# Shaping a minibinder's interface with a Chitinophagaceae protein

The target is a Por secretion system C-terminal sorting domain-containing protein from Chitinophagaceae.

Target sequence: MYIQSLQPNLVDTSSYLTVQADRTGRLILKVLDVEGRMAKTVVTNISEGVQQLVVNMSDLVSGRYIMNAFSGDVFIKSIKFEKQ

Starting binder: MEIKVYIFKIPGGIRVVYVIVNGIKGKDIKEVKKEALKELKKVMKKEKLKLLKYKFERYDNTIYLFAWVKLINQ

In silico complex, binder last:
Amino acid sequence: MYIQSLQPNLVDTSSYLTVQADRTGRLILKVLDVEGRMAKTVVTNISEGVQQLVVNMSDLVSGRYIMNAFSGDVFIKSIKFEKQ
Amino acid sequence: MEIKVYIFKIPGGIRVVYVIVNGIKGKDIKEVKKEALKELKKVMKKEKLKLLKYKFERYDNTIYLFAWVKLINQ
Repeated sequence: MYIQSLQPNLVDTSSYLTVQADRTGRLILKVLDVEGRMAKTVVTNISEGVQQLVVNMSDLVSGRYIMNAFSGDVFIKSIKFEKQ
Repeated sequence: MEIKVYIFKIPGGIRVVYVIVNGIKGKDIKEVKKEALKELKKVMKKEKLKLLKYKFERYDNTIYLFAWVKLINQ
């Protein structure tokens, strides 16, 4: 499973995560604030192919965040973003 | 049963350790959590970290131990 980007990375309400998977897999997104607090968790299944996922950030207070993405038990990527 | 460990640095000197245990189906969850904590303690000793807090989450055949840690004397 490959993650290209989270766009935009200056987020008003939602952002788009581009994902490419060679097989169905479980995607886990752990969103942490700059103090290490777990602000959000997203768990979803990803089908084979290229997809854009809408990640709703409307419940996040304004600030800077780190999104850690996992395919099951395998770490994929850390992505920084800012919620406006 | 396979255990993977990831360490993420957060601004302000805190690190988040993920201890991920896959292949837990049919196993005693209490013992799986005990093994995850044992692995966390091993990593903390090696990296000279002290534990602030931790929590467990489970998704299907996998247990996640999330641990908030910091360098000893920082």

Every structure and every effect of a change is inferred from computer predictions, not measured.

## The fourth strand and the middle of the sheet

What happens with arginine in place of Trp68, on the binder's fourth strand?

Result: Computed binding goes up sharply, and this mutant becomes the working design. Tryptophan lies against target Gly36 and Met38, hydrogen-bonding to the Gly36 backbone. Arginine bonds instead to the backbone of target Glu35 and rests on Gly36 and Arg37. A flexible hydrogen-bond donor may suit this loop, despite the nearby positive charge of Arg37.

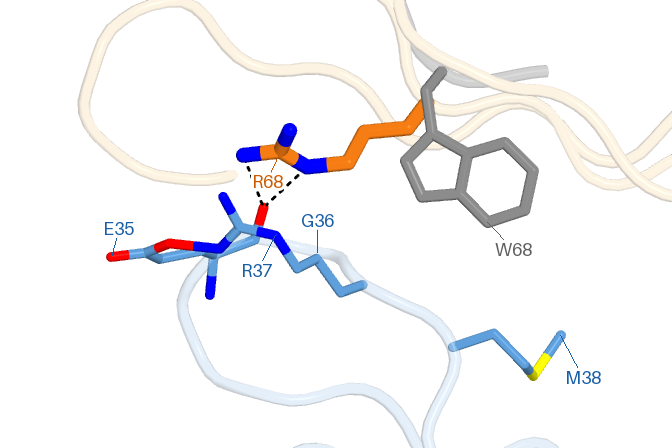
Arginine in place of Trp68 near target Glu35 to Met38, with the old side chain gray, the new one orange and target residues blue. These views use one predicted model apiece and draw its polar contacts as dashes; only those that persist from model to model count as bonds in the text.

What about arginine in place of Tyr18 on the second strand, with tryptophan in place of Phe66 and lysine in place of Arg68 on the fourth?

Result: Computed binding goes far down, and no reliable pose emerges. In the working design, Tyr18 lies against target Lys30 and Phe70 and hydrogen-bonds to target Asn68, while Phe66 covers target Leu32 and Met38. Any of the changes could be responsible.

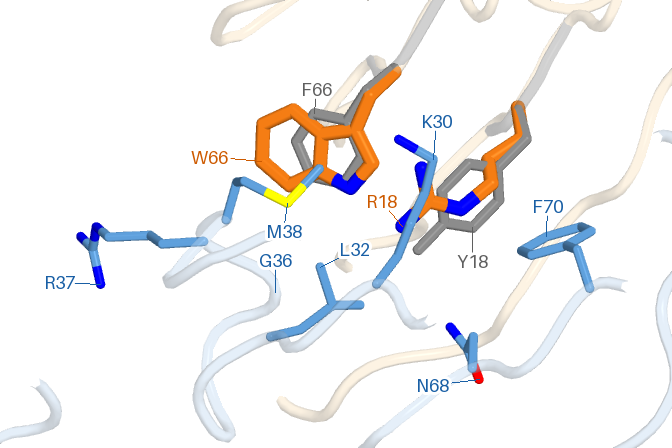
Arginine in place of Tyr18 and tryptophan in place of Phe66, overlaid on the earlier pose near target Lys30, Met38 and Phe70.

How does the binder fare with phenylalanine in place of Tyr18, tyrosine in place of Glu57 and proline in place of Asp60?

Result: There is a steep drop in computed binding, and the binder's placement is uncertain. The mutant gives up the hydroxyl that bonds to target Asn68, along with both acids that pair with target Lys30 and Arg26. These polar links may matter, but their effects cannot be separated here.

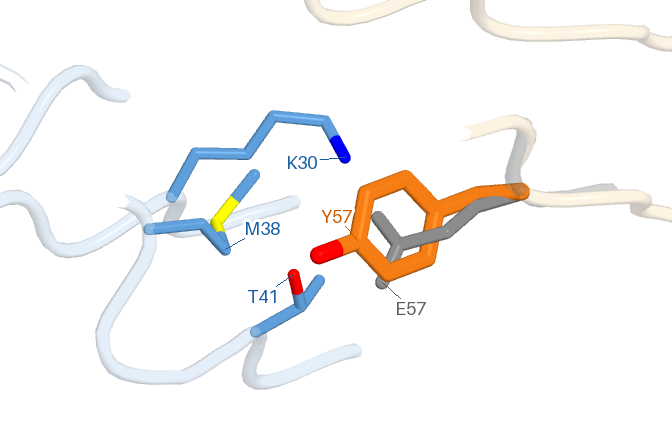
Tyrosine in place of Glu57, overlaid on the earlier pose near target Lys30, Met38 and Thr41.

What follows from glutamine in place of Tyr18, glutamate in place of Lys48 and aspartate in place of Phe66?

Result: Computed binding falls a long way. Gln18 still touches target Phe70 but loses Lys30 and Asn68. Asp66 trades contact with target Leu32 for a salt bridge to Lys30, and binder loop position 48 has no lasting contact either way. Losing two aromatic rings plausibly costs more than the bridge returns.

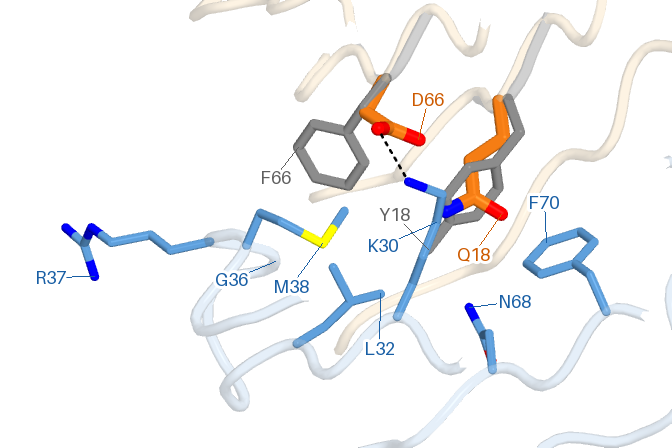
Glutamine in place of Tyr18 and aspartate in place of Phe66, near target Lys30, Leu32, Met38 and Phe70.

And tyrosine in place of Phe66, alone?

Result: Computed binding rises greatly, making this the working design. The ring still covers target Leu32 and Met38, and its new hydroxyl hydrogen-bonds to the backbone of target Gly36 and Met38. The gain probably comes from adding polar bonds while keeping the nonpolar contact.

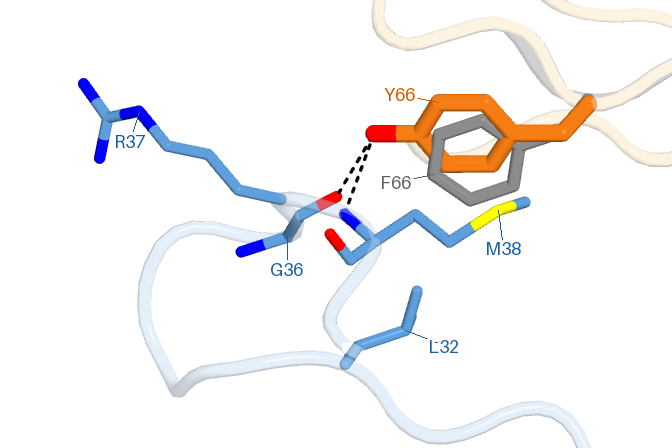
Tyrosine in place of Phe66, beside target Leu32, Gly36 and Met38.

Where do threonine in place of Tyr18, valine in place of Ile20 and aspartate in place of Asn61 lead?

Result: Computed binding goes down heavily. Thr18 keeps only target Phe70, while Val20 loses Phe70 and keeps target Asp73. Binder loop position 61 makes no consistent contact. The shorter second-strand side chains seem to leave the middle of the interface underfilled.

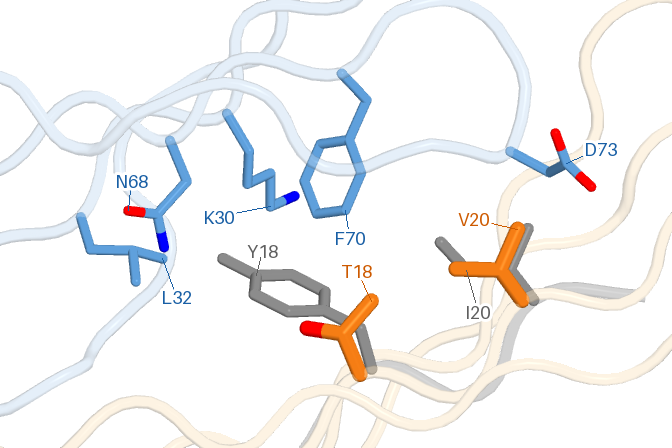
Threonine in place of Tyr18 and valine in place of Ile20, near target Asn68, Phe70 and Asp73.

What does aspartate in place of Tyr66 do?

Result: Computed binding goes down. Aspartate forms a salt bridge with target Lys30 but gives up the ring's contacts with target Leu32 and Met38 and its backbone bonds. Binder Ile10 also leaves target Glu35 and Gly36. In this setting, the charge pair apparently does not cover the losses.

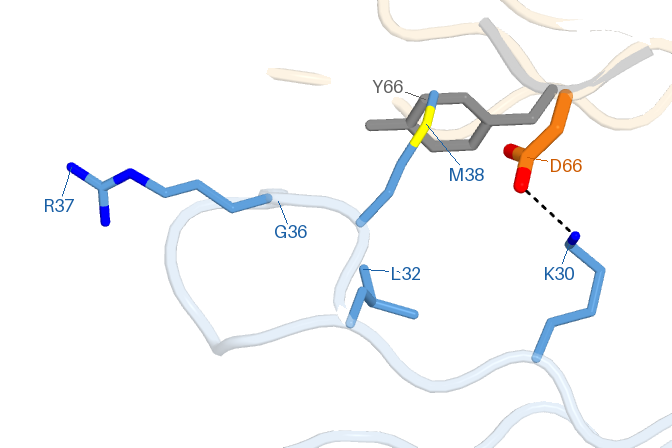
Aspartate in place of Tyr66, near target Lys30, Leu32 and Met38.

## Around target Ile28 and Gly72

What would you expect from phenylalanine in place of Tyr64, on the fourth strand?

Result: Computed binding holds about level, and the working design keeps tyrosine. The bond to the backbone of target Gly72 disappears, but the ring stays on target Ile28 and Lys30 and gains Phe70. The hydroxyl therefore looks dispensable.

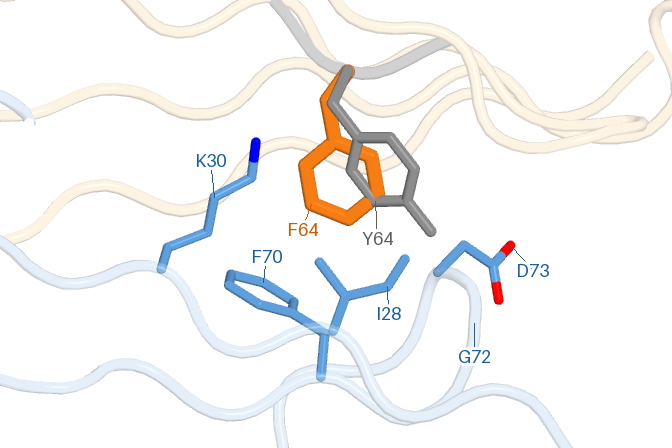
Phenylalanine in place of Tyr64, near target Ile28, Lys30, Phe70 and Gly72.

How about phenylalanine in place of Val16, glutamate in place of Tyr59 and histidine in place of Tyr64?

Result: This mutant sends computed binding far down. Phe16 touches target Leu32 and Gly36, as valine does. Glu59 keeps target Ile28 but loses Thr41 and Val43, and His64 bonds to target Lys30 while leaving Ile28 and Gly72. More polar side chains may suit this largely nonpolar patch poorly, though the bulk of Phe16 could also contribute.

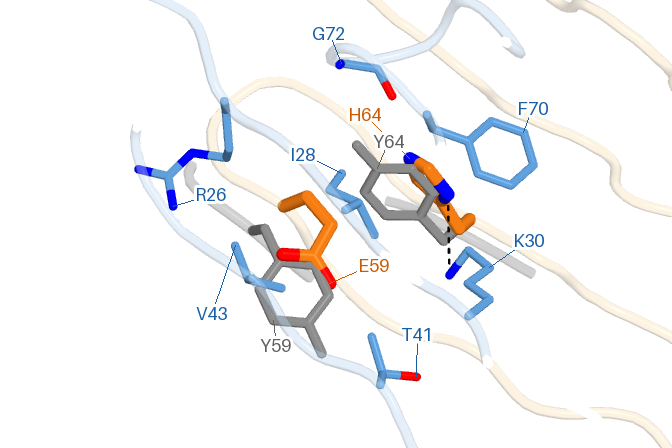
Histidine in place of Tyr64 and glutamate in place of Tyr59, near target Ile28, Lys30 and Val43.

## Charged and aromatic contacts across the sheet

On the first strand, what comes of tyrosine in place of Lys4?

Result: Computed binding drops sharply. Lysine forms a salt bridge with target Asp73, whereas tyrosine lies against target Phe75. Aromatic contact seems a poor substitute for the charge pair, perhaps especially with binder Glu2 also close to Asp73.

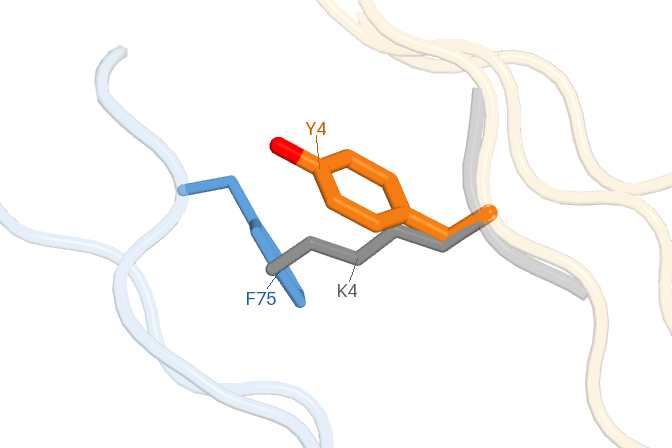
Tyrosine in place of Lys4 beside target Phe75, with the old binder overlaid on the new pose.

On the third strand, what of serine in place of Glu57?

Result: Computed binding goes down a great deal, and the binder adopts a different pose. Glutamate pairs with target Lys30 and hydrogen-bonds to target Thr41, while the short, neutral serine holds no lasting contact. Glu57 probably helps set the binder's orientation.

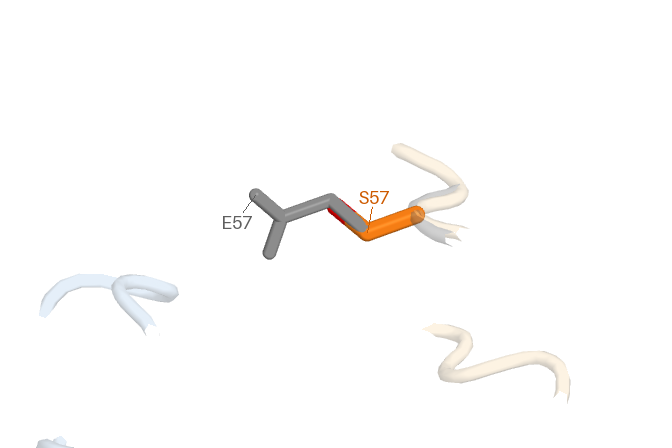
Serine in place of Glu57, with the old binder overlaid on the new pose and no target residue near enough to draw.

What if the binder has tryptophan in place of Tyr18, arginine in place of Tyr59 and glutamine in place of Asp60?

Result: The fall in computed binding is large, with no trustworthy pose to inspect. Tryptophan may crowd the center, arginine brings charge to a position facing target Ile28 and Val43, and glutamine cannot form the salt bridge with target Arg26. Which matters most is unresolved.

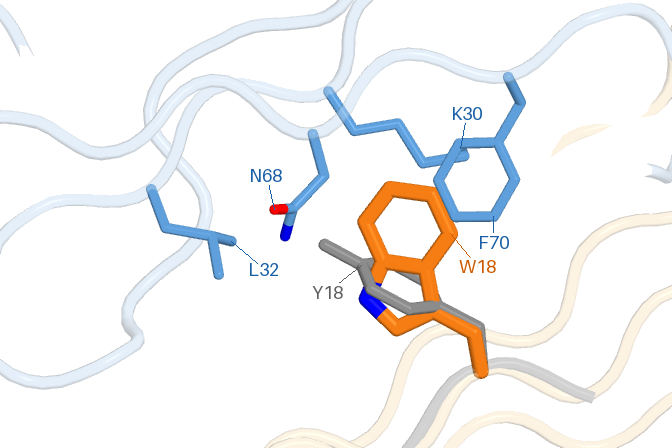
Tryptophan in place of Tyr18, overlaid on the earlier pose near target Lys30, Asn68 and Phe70.

Back on the first strand, what does alanine in place of Tyr6 bring?

Result: Computed binding declines. Tyrosine rests on target Phe70, Val74 and Phe75 and bonds to the backbone of Asp73 and Phe75. Alanine's methyl group keeps none of this, which likely explains the loss.

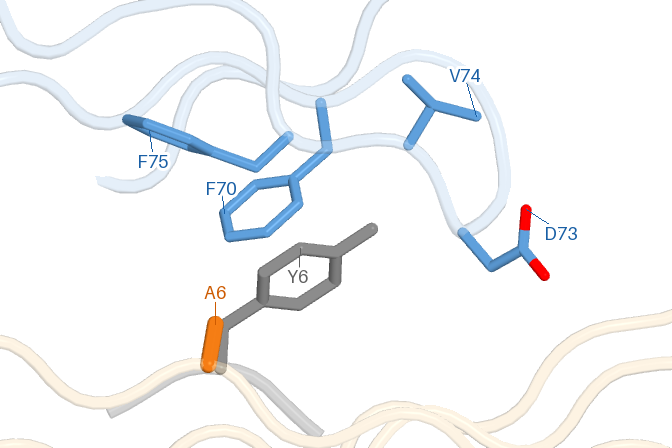
Alanine in place of Tyr6, near target Phe70, Asp73, Val74 and Phe75.

And glutamate in place of Tyr18, with nothing else changed?

Result: Computed binding plunges, and the prediction settles on no dependable pose. Glutamate might in principle pair with target Lys30, but it apparently cannot replace a ring that spans target Lys30 and Phe70 while bonding to Asn68.

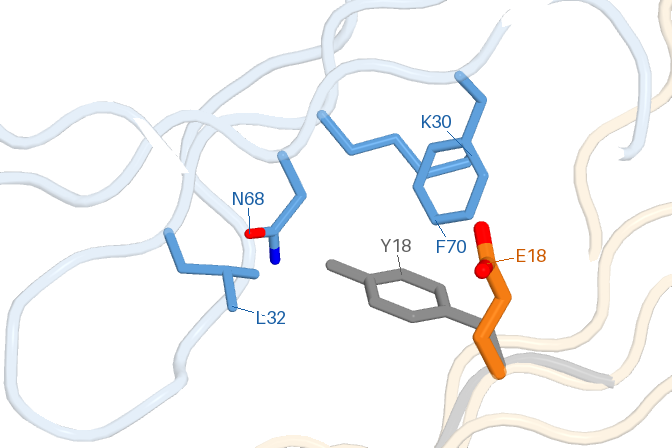
Glutamate in place of Tyr18, overlaid on the earlier pose near target Lys30, Asn68 and Phe70.

## The third and fourth strands

What happens with leucine in place of Tyr59, isoleucine in place of Thr62 and aspartate in place of Tyr66?

Result: Computed binding goes up, and all three changes enter the working design. Leu59 keeps nonpolar contact with target Ile28 and Val43, and Ile62 reaches target Gly72, where threonine has no regular contact. Asp66 pairs with target Lys30 and touches Met38. Since aspartate alone lowers computed binding, its effect seems to depend on the accompanying changes.

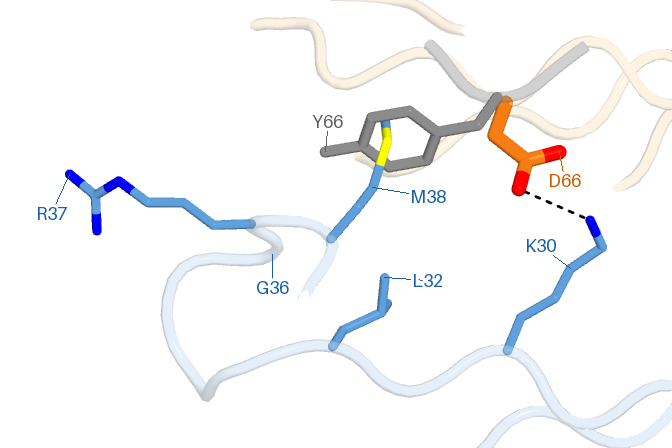
Aspartate in place of Tyr66, near target Lys30, Leu32 and Met38.

In this setting, what does tyrosine in place of Asp66 do?

Result: Computed binding is essentially unchanged, so aspartate stays. Tyrosine regains target Leu32 and the backbone bonds to Gly36 and Met38, but forfeits the bridge to Lys30. With either residue serving, the preceding gain probably comes from Leu59, Ile62 or both.

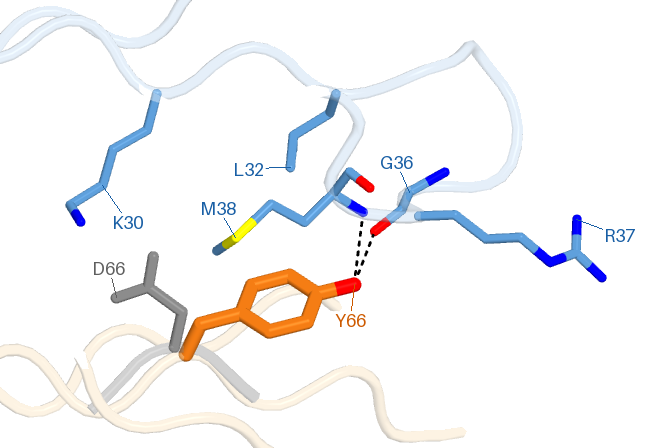
Tyrosine in place of Asp66, near target Lys30, Leu32, Gly36 and Met38.

## The whole interface

The best design overall carries Leu59, Ile62, Asp66 and Arg68. Its computed binding is far above that of the start, and its interface is predicted with confidence.

Final binder: MEIKVYIFKIPGGIRVVYVIVNGIKGKDIKEVKKEALKELKKVMKKEKLKLLKYKFERLDNIIYLDARVKLINQ

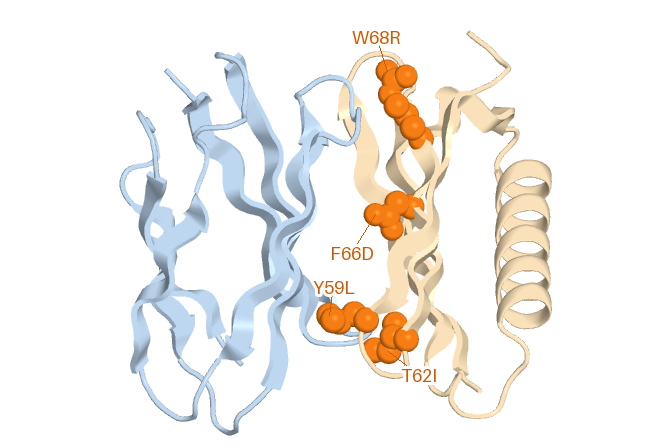
The final complex, with the target pale blue, the binder pale orange and side chains that differ from the start as orange spheres.

What, then, does this target want from a binder? The predictions favor tyrosine at binder positions 6 and 18, combining ring contact around target Phe70 with hydrogen bonds. They also favor complementary charges, with Lys4 facing target Asp73 and Glu57 facing target Lys30. Along the target loop around Gly36, arginine is preferred to tryptophan at binder position 68.

Binder position 66 does better with tyrosine than phenylalanine, and aspartate matches tyrosine when the nonpolar Leu59 and Ile62 are present. Position 64 accepts tyrosine or phenylalanine.

The predictions argue against removing the charges at binder positions 4 and 57 or stripping the ring from position 6. Every mutant that replaces Tyr18 or puts a charge at position 59 also fares badly, although among those changes only glutamate in place of Tyr18 is tested alone.